Designing a minibinder against a metallopeptidase family protein from Actinomycetota

Target sequence: MKIEDFSLLVEKVIEGLPEDFSAALDEGNVSVVAQEHPDRSDLDAAGITEHSALLGLYQGVPPTSRGRGYSLVLPDKITIYKEPIEQYARQTRRSVTDVVREVVLHEIAHHFGLPDWRLRELGY

Starting binder, 68 residues: PTRLEADARLLMAFLRYVAEEEKGAPPKREDFEIMKEALRRRYPAPEFRAILEAALREIDEFERSYGQ

Computed backbone of the complex, before any changes:
Amino acid sequence: MKIEDFSLLVEKVIEGLPEDFSAALDEGNVSVVAQEHPDRSDLDAAGITEHSALLGLYQGVPPTSRGRGYSLVLPDKITIYKEPIEQYARQTRRSVTDVVREVVLHEIAHHFGLPDWRLRELGY
Amino acid sequence: PTRLEADARLLMAFLRYVAEEEKGAPPKREDFEIMKEALRRRYPAPEFRAILEAALREIDEFERSYGQ
């Protein structure tokens, strides 16, 4: 699909979350954005050095950088990558909507330190 | 709200979502401990101590509401 259509799909996924979840993202000034594919800096930040897909990425400047300019710190961002997600959805015969939802939840869980094996047990 | 308070609310909203999801295993005490420790590591500076302790208490109360 086109990036504009994918961006709307991502917005719909976020709007479809329970109200307290959507409110918490908004209160935290956490933006969820769509992008065609990862840039090199995204792959570096995720530690991708092999042939593995990056479906999403949570980024934010830690509050411990409070020194100069902390009040101007950019919002946290969750980036959802269209091309890798469409490929994954096709390979696994899953809807793009369901994959996006799982990726958003997966990135939030990782932000809070949950490991991949535990996420699989939780159904993500 | 402070960034710490927003993180704590996102944490609880995430775990509430997981607890109500019928397809997976429910959250365990270990999940709460891991996520609270992540909050401690993100906000280590002394100026966050009081607000962090309040947030951790709120998360503990949240956990108890599912345990009973």
């Amino acid at each position: 699909m086109k990036i504009e259509d994918f961006s709307l799909l991502v917005e719909k996924v976020i709007e479809g979350l329970p109200e307290d979840f959507s409110a918490a993202l908004d209160e935290g000034n956490v933006s969820v954005v769509a992008q065609e594919h990862p840039d090199r800096s995204d792959l570096d930040a995720a530690g991708i050095t092999e042939h593995s897909a990056l479906l999403g990425l949570y980024q934010g400047v830690p509050p411990t950088s409070r020194g100069r300019g902390y009040s101007l710190v950019l919002p946290d961002k969750i980036t959802i990558y269209k091309e890798p997600i469409e490929q994954y959805a096709r390979q696994t015969r899953r809807s793009v909507t369901d994959v996006v939802r799982e990726v958003v939840l997966h990135e939030i869980a990782h932000h809070f330190g949950l490991p991949d094996w535990r996420l699989r047990e939780l159904g993500y | 709200p402070t960034r710490l308070e927003a993180d704590a609310r996102l944490l609880m909203a995430f775990l509430r979502y997981v607890a109500e999801e019928e397809k997976g295993a429910p959250p365990k005490r270990e999940d709460f401990e891991i996520m609270k420790e992540a909050l401690r590591r993100r906000y280590p500076a002394p100026e966050f101590r009081a607000i962090l302790e309040a947030a951790l208490r709120e998360i503990d109360e949240f956990e108890r509401s599912y345990g009973q």

All structures and effects on binding described here were predicted by computation, not measured.

1. The starting binder served as the parent sequence, and the changes were isoleucine 34 to threonine and alanine 38 to valine. In the binder's second helix, Ile34 had rested on target Gly113 and Leu114, and Ala38 on target Phe112. The pair was predicted to be favorable for binding and became the parent sequence. The binder shifted: Thr34 only grazed Leu114, Val38 stayed on Phe112, and binder Arg41 gained a hydrogen bond to that residue's backbone. Valine may have covered the aromatic ring better, though neither change was tested alone.

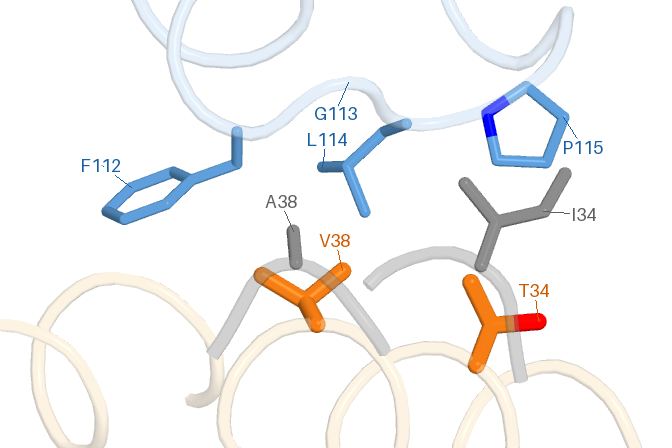
Isoleucine 34 to threonine and alanine 38 to valine beside target Phe112, Gly113 and Leu114, with old side chains gray, new ones orange and target residues blue. The close-ups each come from a single predicted structure, whose polar contacts are dashed; only those that persist from model to model count as bonds in the text.

2. The first helix received alanine 6 to arginine, aspartate 7 to tyrosine and arginine 16 to glutamate. Ala6 had brushed target Glu27, Gly28 and Leu72, Asp7 had touched target Phe112, and Arg16 had formed a salt bridge with target Asp20. With these engineered in, the target was expected to find the binder a far looser partner. In a shifted pose, Arg6 hydrogen-bonded to the Glu27 backbone and Tyr7 lay on Phe112. Glu16 placed a negative charge beside Asp20, plausibly turning attraction into repulsion.

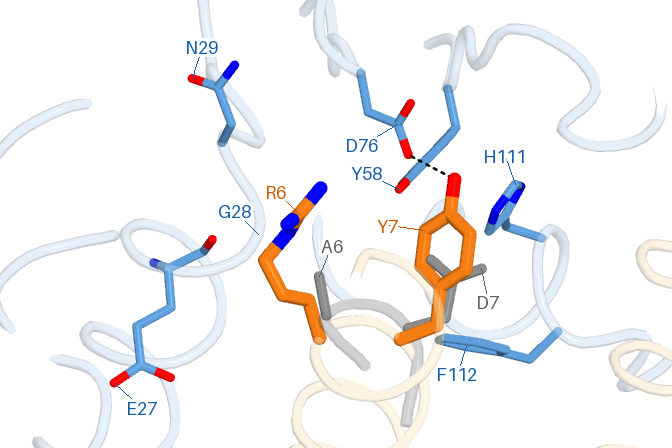
Alanine 6 to arginine and aspartate 7 to tyrosine near target Glu27, Gly28, Asp76 and Phe112.

3. Glutamate 22 to glutamine was paired with phenylalanine 48 to aspartate. Glu22, in the first helix, had formed a salt bridge with target Arg118; Phe48, in the third, had packed against target Thr64, Gly69 and Tyr70. By prediction, the pair probably impaired binding, and it was dropped. Neither new residue held a steady contact, so losing the charge pair, the aromatic packing or both could have been responsible.

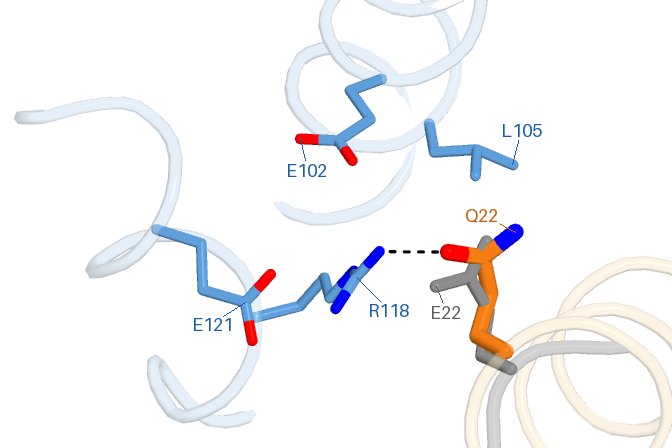
Glutamate 22 to glutamine near target Leu105, Arg118 and Glu121.

4. This design made phenylalanine 14 to leucine and glutamate 47 to serine. Phe14 had sat among target Phe21, Leu105, Ile108, Ala109, Leu114 and Trp117, while Glu47 had met target Ser65 and Tyr70. Against the parent sequence, the computed outcome was flat, and the parent stayed. Leu14 retained Phe21, Leu105 and Ala109, and Ser47 merely skimmed the target's loop. A smaller hydrophobic residue apparently preserved enough of the central packing.

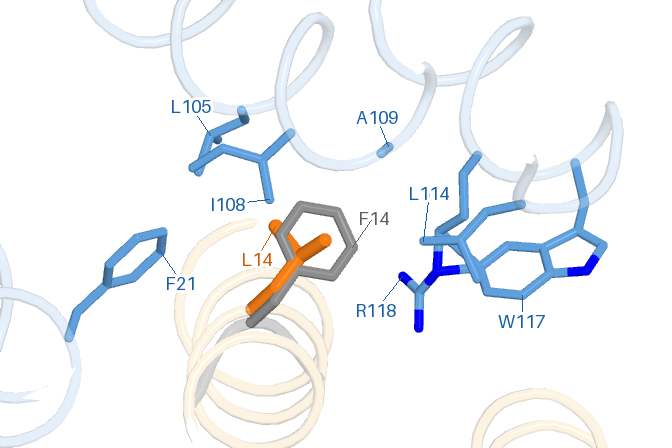
Phenylalanine 14 to leucine among target Phe21, Leu105, Ile108 and Ala109.

5. The changes were threonine 2 to leucine, leucine 10 to methionine and alanine 13 to arginine. Thr2 had touched target Tyr70. Leu10 had nestled among target Phe21, Ala24, Leu25, Ile108 and Phe112, and Ala13 against target Asp20 and Phe21. Together they made the binder a far worse predicted match for the target. No reliable complex emerged, leaving no contacts to interpret. A long arginine in alanine's small space was one possible cause.

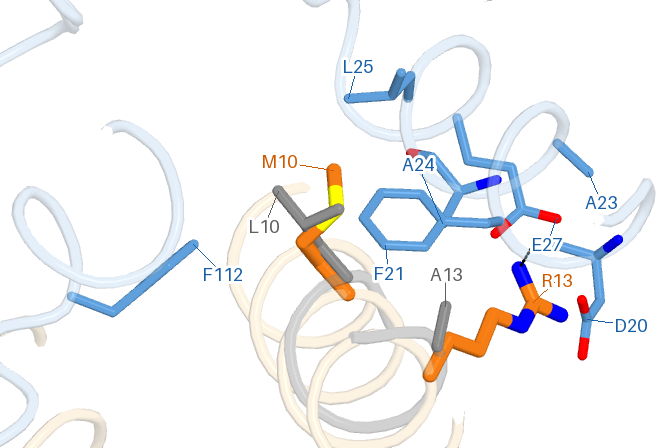
Leucine 10 to methionine and alanine 13 to arginine near target Asp20, Phe21, Ala24 and Leu25.

6. Adjacent first-helix residues were changed: leucine 15 to arginine, arginine 16 to tyrosine and tyrosine 17 to histidine. Leu15 had contacted target Trp117, Arg16 target Asp20, and Tyr17 target Leu17, Pro18, Phe21 and Leu105. The model suggested that this variant might well bind far less tightly than its parent. Arg15 barely reached target Leu114, and Tyr16 had no steady partner. His17 hydrogen-bonded to target Arg101 but lost Leu17. The new bond apparently could not repay the lost packing and salt bridge.

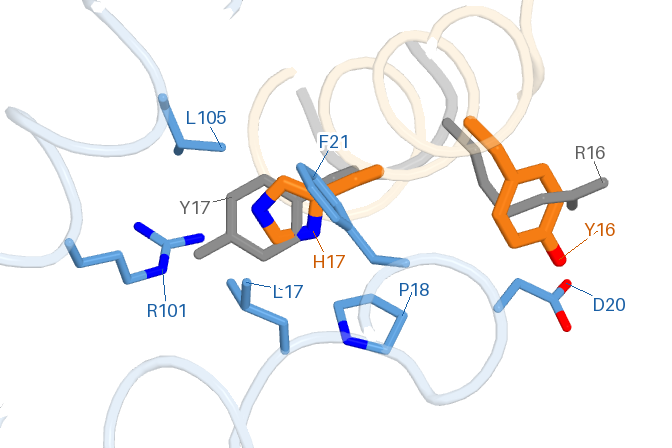
Tyrosine 17 to histidine and arginine 16 to tyrosine near target Leu17, Asp20, Phe21 and Arg101.

7. This design combined proline 27 to leucine, lysine 28 to threonine and arginine 42 to methionine. Pro27 and Lys28, in a binder loop, had lacked steady contacts. Arg42, in the second helix, had touched target Pro63 and Phe112 and hydrogen-bonded to target His111. The set was predicted to favor binding and became the parent sequence. Met42 packed against His111 and Phe112, while the loop residues remained unengaged. An uncharged, flexible side chain may have suited those rings, although the loop changes could have helped indirectly.

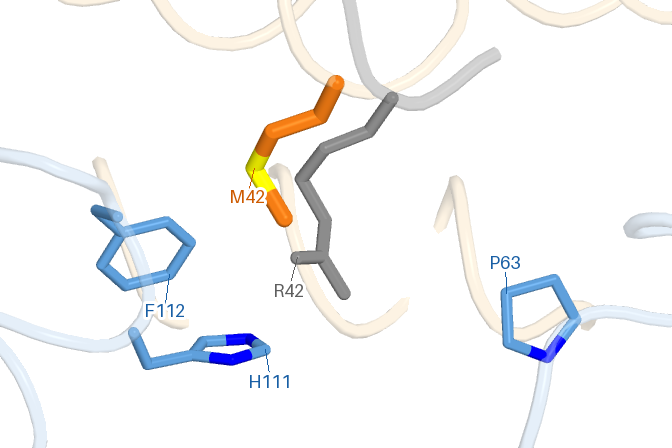
Arginine 42 to methionine beside target Pro63, His111 and Phe112.

8. The changes were leucine 10 to glutamine, glutamate 22 to leucine and glutamate 47 to alanine. In the new parent, Leu10 had touched target Phe21, Ala24, Leu25 and Phe112, Glu22 target Leu105, and Glu47 target Arg68. The target was expected to find this design a much looser partner. Gln10 lost Phe21 and Leu25, Leu22 only brushed Leu105, and Ala47 had no steady contact. A polar amide in a hydrophobic patch seemed the likeliest liability.

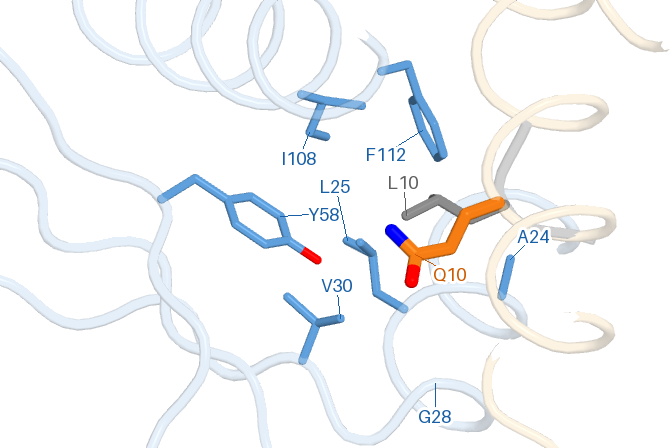
Leucine 10 to glutamine near target Ala24, Leu25 and Phe112.

9. Leucine 11 to tyrosine came with glutamate 21 to arginine and glutamate 47 to aspartate. Leu11 had leaned on target Phe112, Glu21 had grazed target Pro18, and Glu47 had met target Arg68. The prediction was that they probably impaired binding severely. Tyr11 and Arg21 kept the same partners, Asp47 lost Arg68, and the binder moved, pulling its Arg3 off target Gly28 and Asp76. Tyrosine's bulk may have forced the move, but the contacts did not settle the cause.

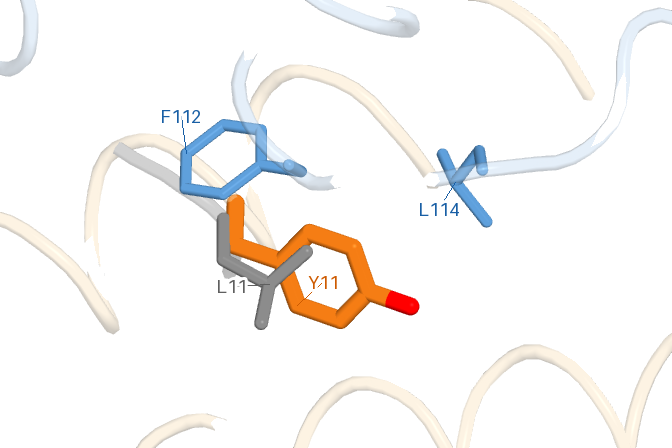
Leucine 11 to tyrosine beside target Phe112 and Leu114.

10. The first helix received leucine 10 to tryptophan, leucine 11 to tryptophan and alanine 13 to arginine. Both leucines had touched target Phe112, Leu10 also reaching target Phe21, Ala24 and Leu25; Ala13 had faced target Asp20 and Phe21. Relative to the parent, the computed outcome was strongly negative, with no dependable pose. So much added bulk probably kept the helix from seating.

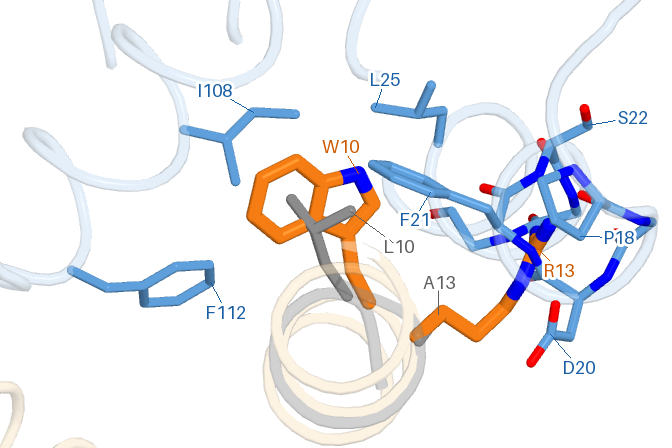
Leucine 10 to tryptophan and alanine 13 to arginine, laid onto the earlier pose near target Asp20, Phe21, Leu25 and Phe112.

11. Threonine 2 to valine was paired with leucine 10 to isoleucine. Thr2 had lacked a steady partner, whereas Leu10 had occupied the patch between target Phe21 and Phe112. These changes left predicted binding about the same and were not kept. Val2 skimmed target Val73; Ile10 held target Ala24, Leu25 and Phe112 but lost Phe21. Matching leucine's size and hydrophobicity seemed sufficient.

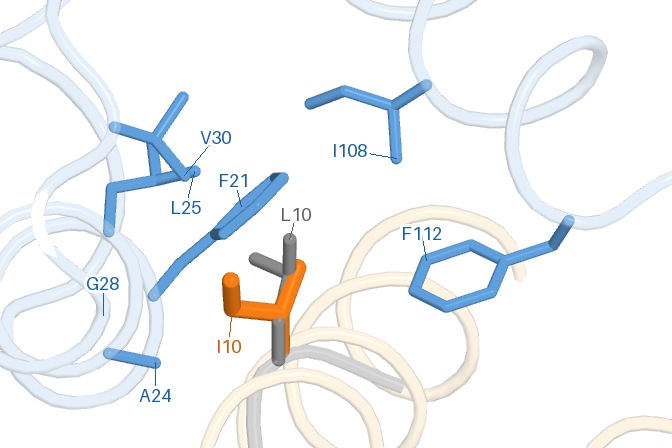
Leucine 10 to isoleucine among target Phe21, Ala24, Leu25 and Phe112.

12. The changes were aspartate 7 to glycine and leucine 15 to isoleucine. Asp7 had hydrogen-bonded to target His111 and touched target Phe112, but lay near the like-charged target Asp76. Leu15 had grazed target Leu114. In the model, this variant might well bind as tightly as the parent, which was retained. Gly7 scarcely touched Phe112, while Ile15 packed against Leu114. Relieved repulsion and added packing may have offset the lost hydrogen bond.

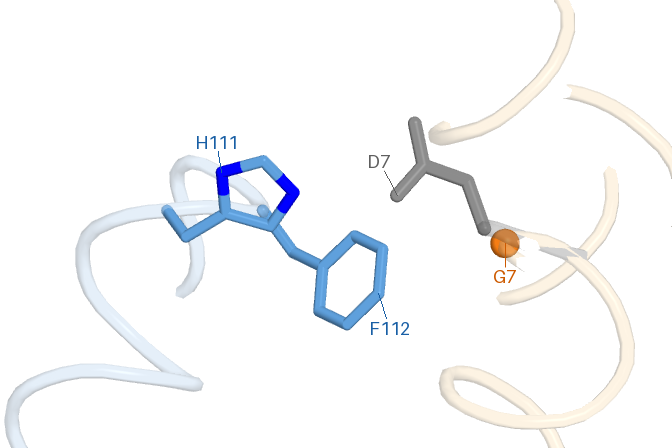
Aspartate 7 to glycine beside target His111 and Phe112.

13. This design made leucine 11 to alanine, glutamate 22 to glycine and valine 38 to alanine. Leu11 had contacted target Phe112, Glu22 target Leu105, and Val38 target Phe112 and Leu114. The set was predicted to be neutral for binding and was not adopted. Both alanines still reached Phe112 in a shifted pose, and Gly22 had no steady contact. A regained salt bridge from binder Arg9 to target Glu27 may have helped compensate.

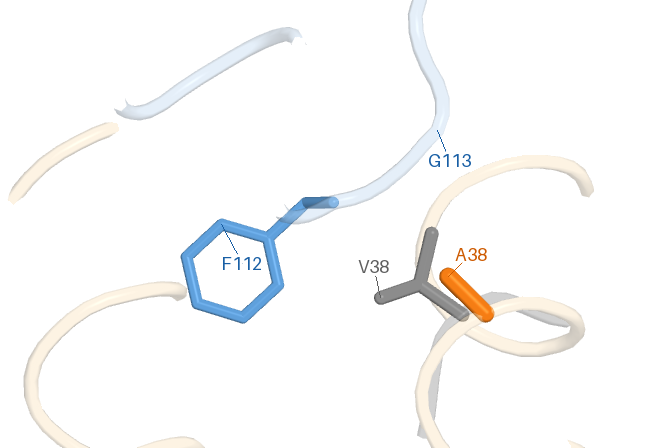
Valine 38 to alanine near target Phe112 and Gly113, with the old binder laid onto the new pose.

14. Leucine 11 to alanine was next paired with lysine 23 to alanine. Leu11 had rested on target Phe112, and Lys23, in the same helix, on target Trp117. The target was expected to find this binder a far looser partner. Ala11 kept Phe112, but the pose changed: Ala23 met target Leu122 and Tyr124, and binder Arg3 lost its hold on target Gly28, Leu74 and Asp76. Since design 13 had tolerated Ala11, suspicion fell on removing Lys23, or on the combination.

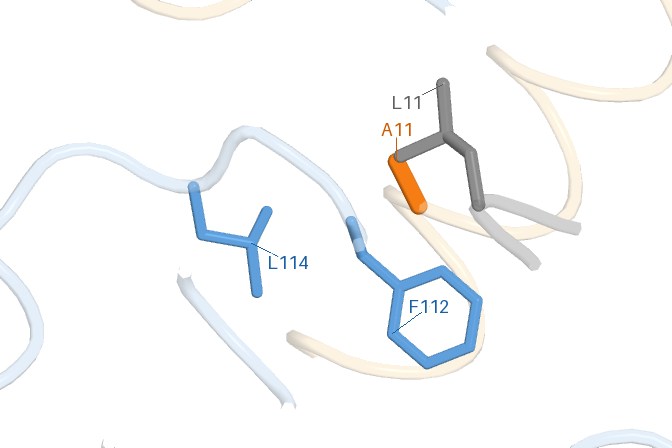
Leucine 11 to alanine beside target Phe112 and Leu114.

15. The changes were alanine 6 to arginine and tyrosine 17 to glutamate. Ala6 had lain against target Gly28, and Tyr17 across target Leu17, Pro18, Phe21 and Leu105. Modelling indicated that they probably impaired binding greatly, and it gave no trustworthy complex. A carboxylate would suit that nonpolar surface poorly, although Arg6, also present in design 2, could have contributed.

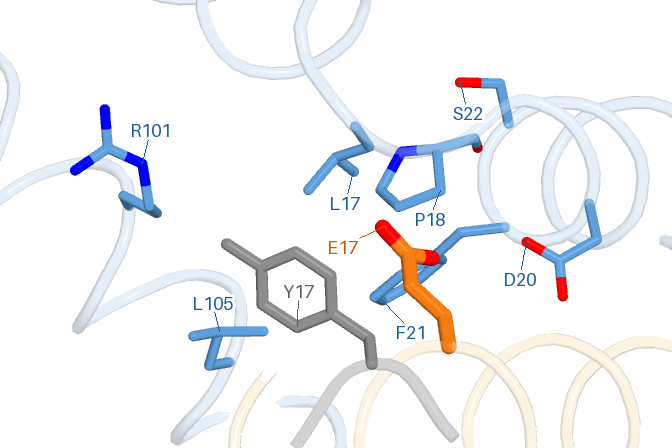
Tyrosine 17 to glutamate, laid onto the earlier pose near target Leu17, Pro18, Phe21 and Leu105.

16. Aspartate 7 to glycine came with leucine 11 to asparagine and glutamate 47 to lysine. Asp7 had engaged target His111 and Phe112, Leu11 target Phe112, and Glu47 target Arg68. Compared with the parent, the computed outcome was sharply negative, and no pose was reliable. Design 12 had tolerated Gly7, so a polar residue against Phe112 or a positive charge near Arg68 seemed more likely at fault.

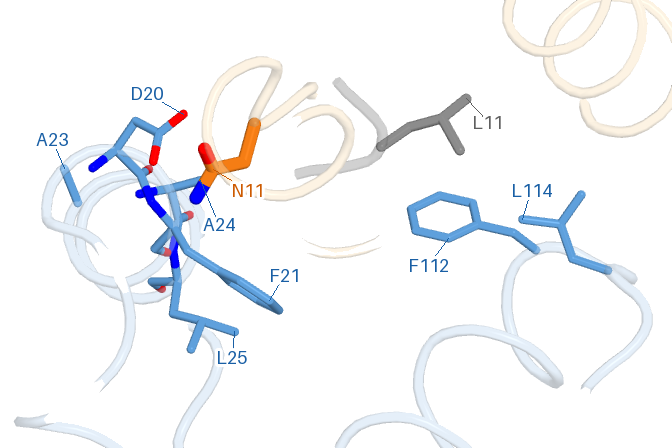
Leucine 11 to asparagine, laid onto the earlier pose near target Phe112 and Leu114.

17. Glutamate 21 to isoleucine was paired with phenylalanine 48 to alanine. Glu21 had only brushed target Pro18, and Phe48 had no steady contact in this parent. The changes made no real difference to predicted binding, so the parent stood. Ile21 likewise brushed Pro18 and Ala48 remained unengaged, suggesting that both positions were now peripheral.

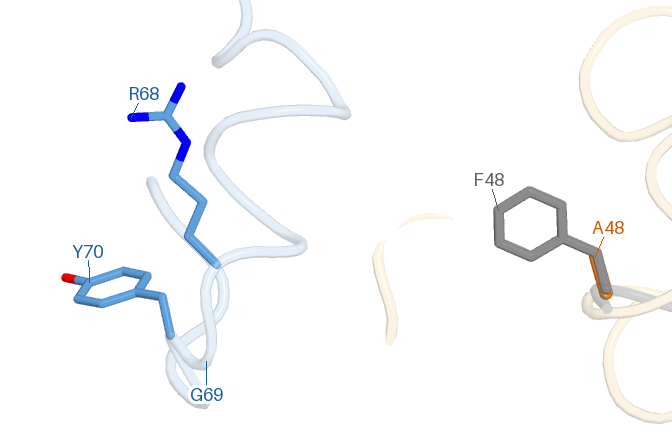
Phenylalanine 48 to alanine near target Arg68, Gly69 and Tyr70.

18. The changes were arginine 3 to isoleucine and alanine 13 to lysine. Arg3 had formed a salt bridge with target Asp76 and hydrogen bonds to the backbones of target Gly28 and Leu74. Ala13 had sat against target Asp20 and Phe21. The prediction was that this variant might well bind far less tightly than its parent. The binder shifted, and Ile3 had no steady contact, although Lys13 gained a salt bridge with Asp20. Losing the polar anchor, crowding at position 13 or both probably outweighed that gain.

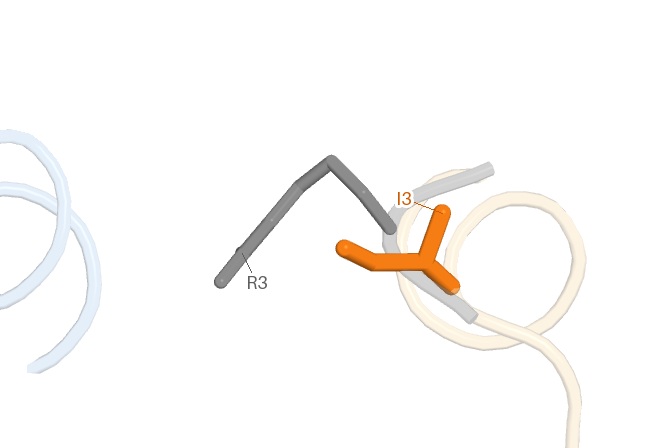
Arginine 3 to isoleucine, with the old binder laid onto the new pose and no target residue close enough to be drawn.

The best overall was design 7, predicted to bind far better than the start, with a confidently modelled interface. It carried isoleucine 34 to threonine and alanine 38 to valine from design 1, plus proline 27 to leucine, lysine 28 to threonine and arginine 42 to methionine.

Final sequence: PTRLEADARLLMAFLRYVAEEEKGAPLTREDFETMKEVLRRMYPAPEFRAILEAALREIDEFERSYGQ

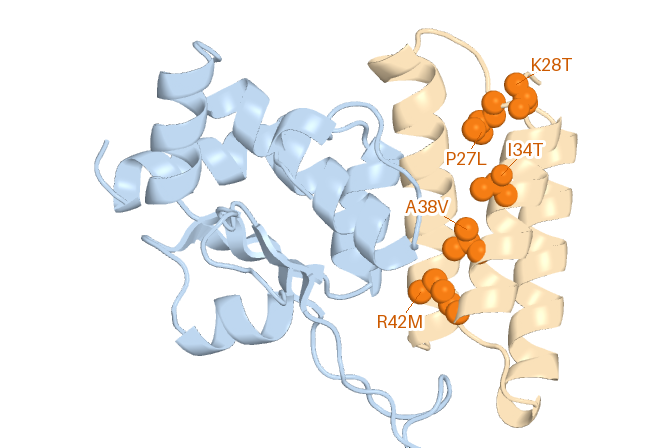
The whole final complex, with the target pale blue, the binder pale orange and the side chains that differ from the start as orange spheres.

The predictions favored a first helix that laid nonpolar side chains across target Phe21, Leu25, Leu105 and Phe112: leucine or isoleucine at binder position 10, phenylalanine or leucine at 14, tyrosine at 17, and leucine at 11, where alanine was tolerated in only one combination. They also favored keeping small alanines at 6 and 13, Arg3 against target Asp76, Arg16 against target Asp20, and probably Lys23 on target Trp117. In the second helix, binder Val38 and Met42 covered target Phe112 while Arg41 bonded to the neighboring backbone, though alanine could also serve at 38.

Because changes always came in groups, the warnings remained inferences. The predictions argued against long basic residues at binder positions 6 and 13, polar or bulky aromatic residues at 10 and 11, replacing Tyr17 with histidine or glutamate, and placing a negative charge opposite target Asp20.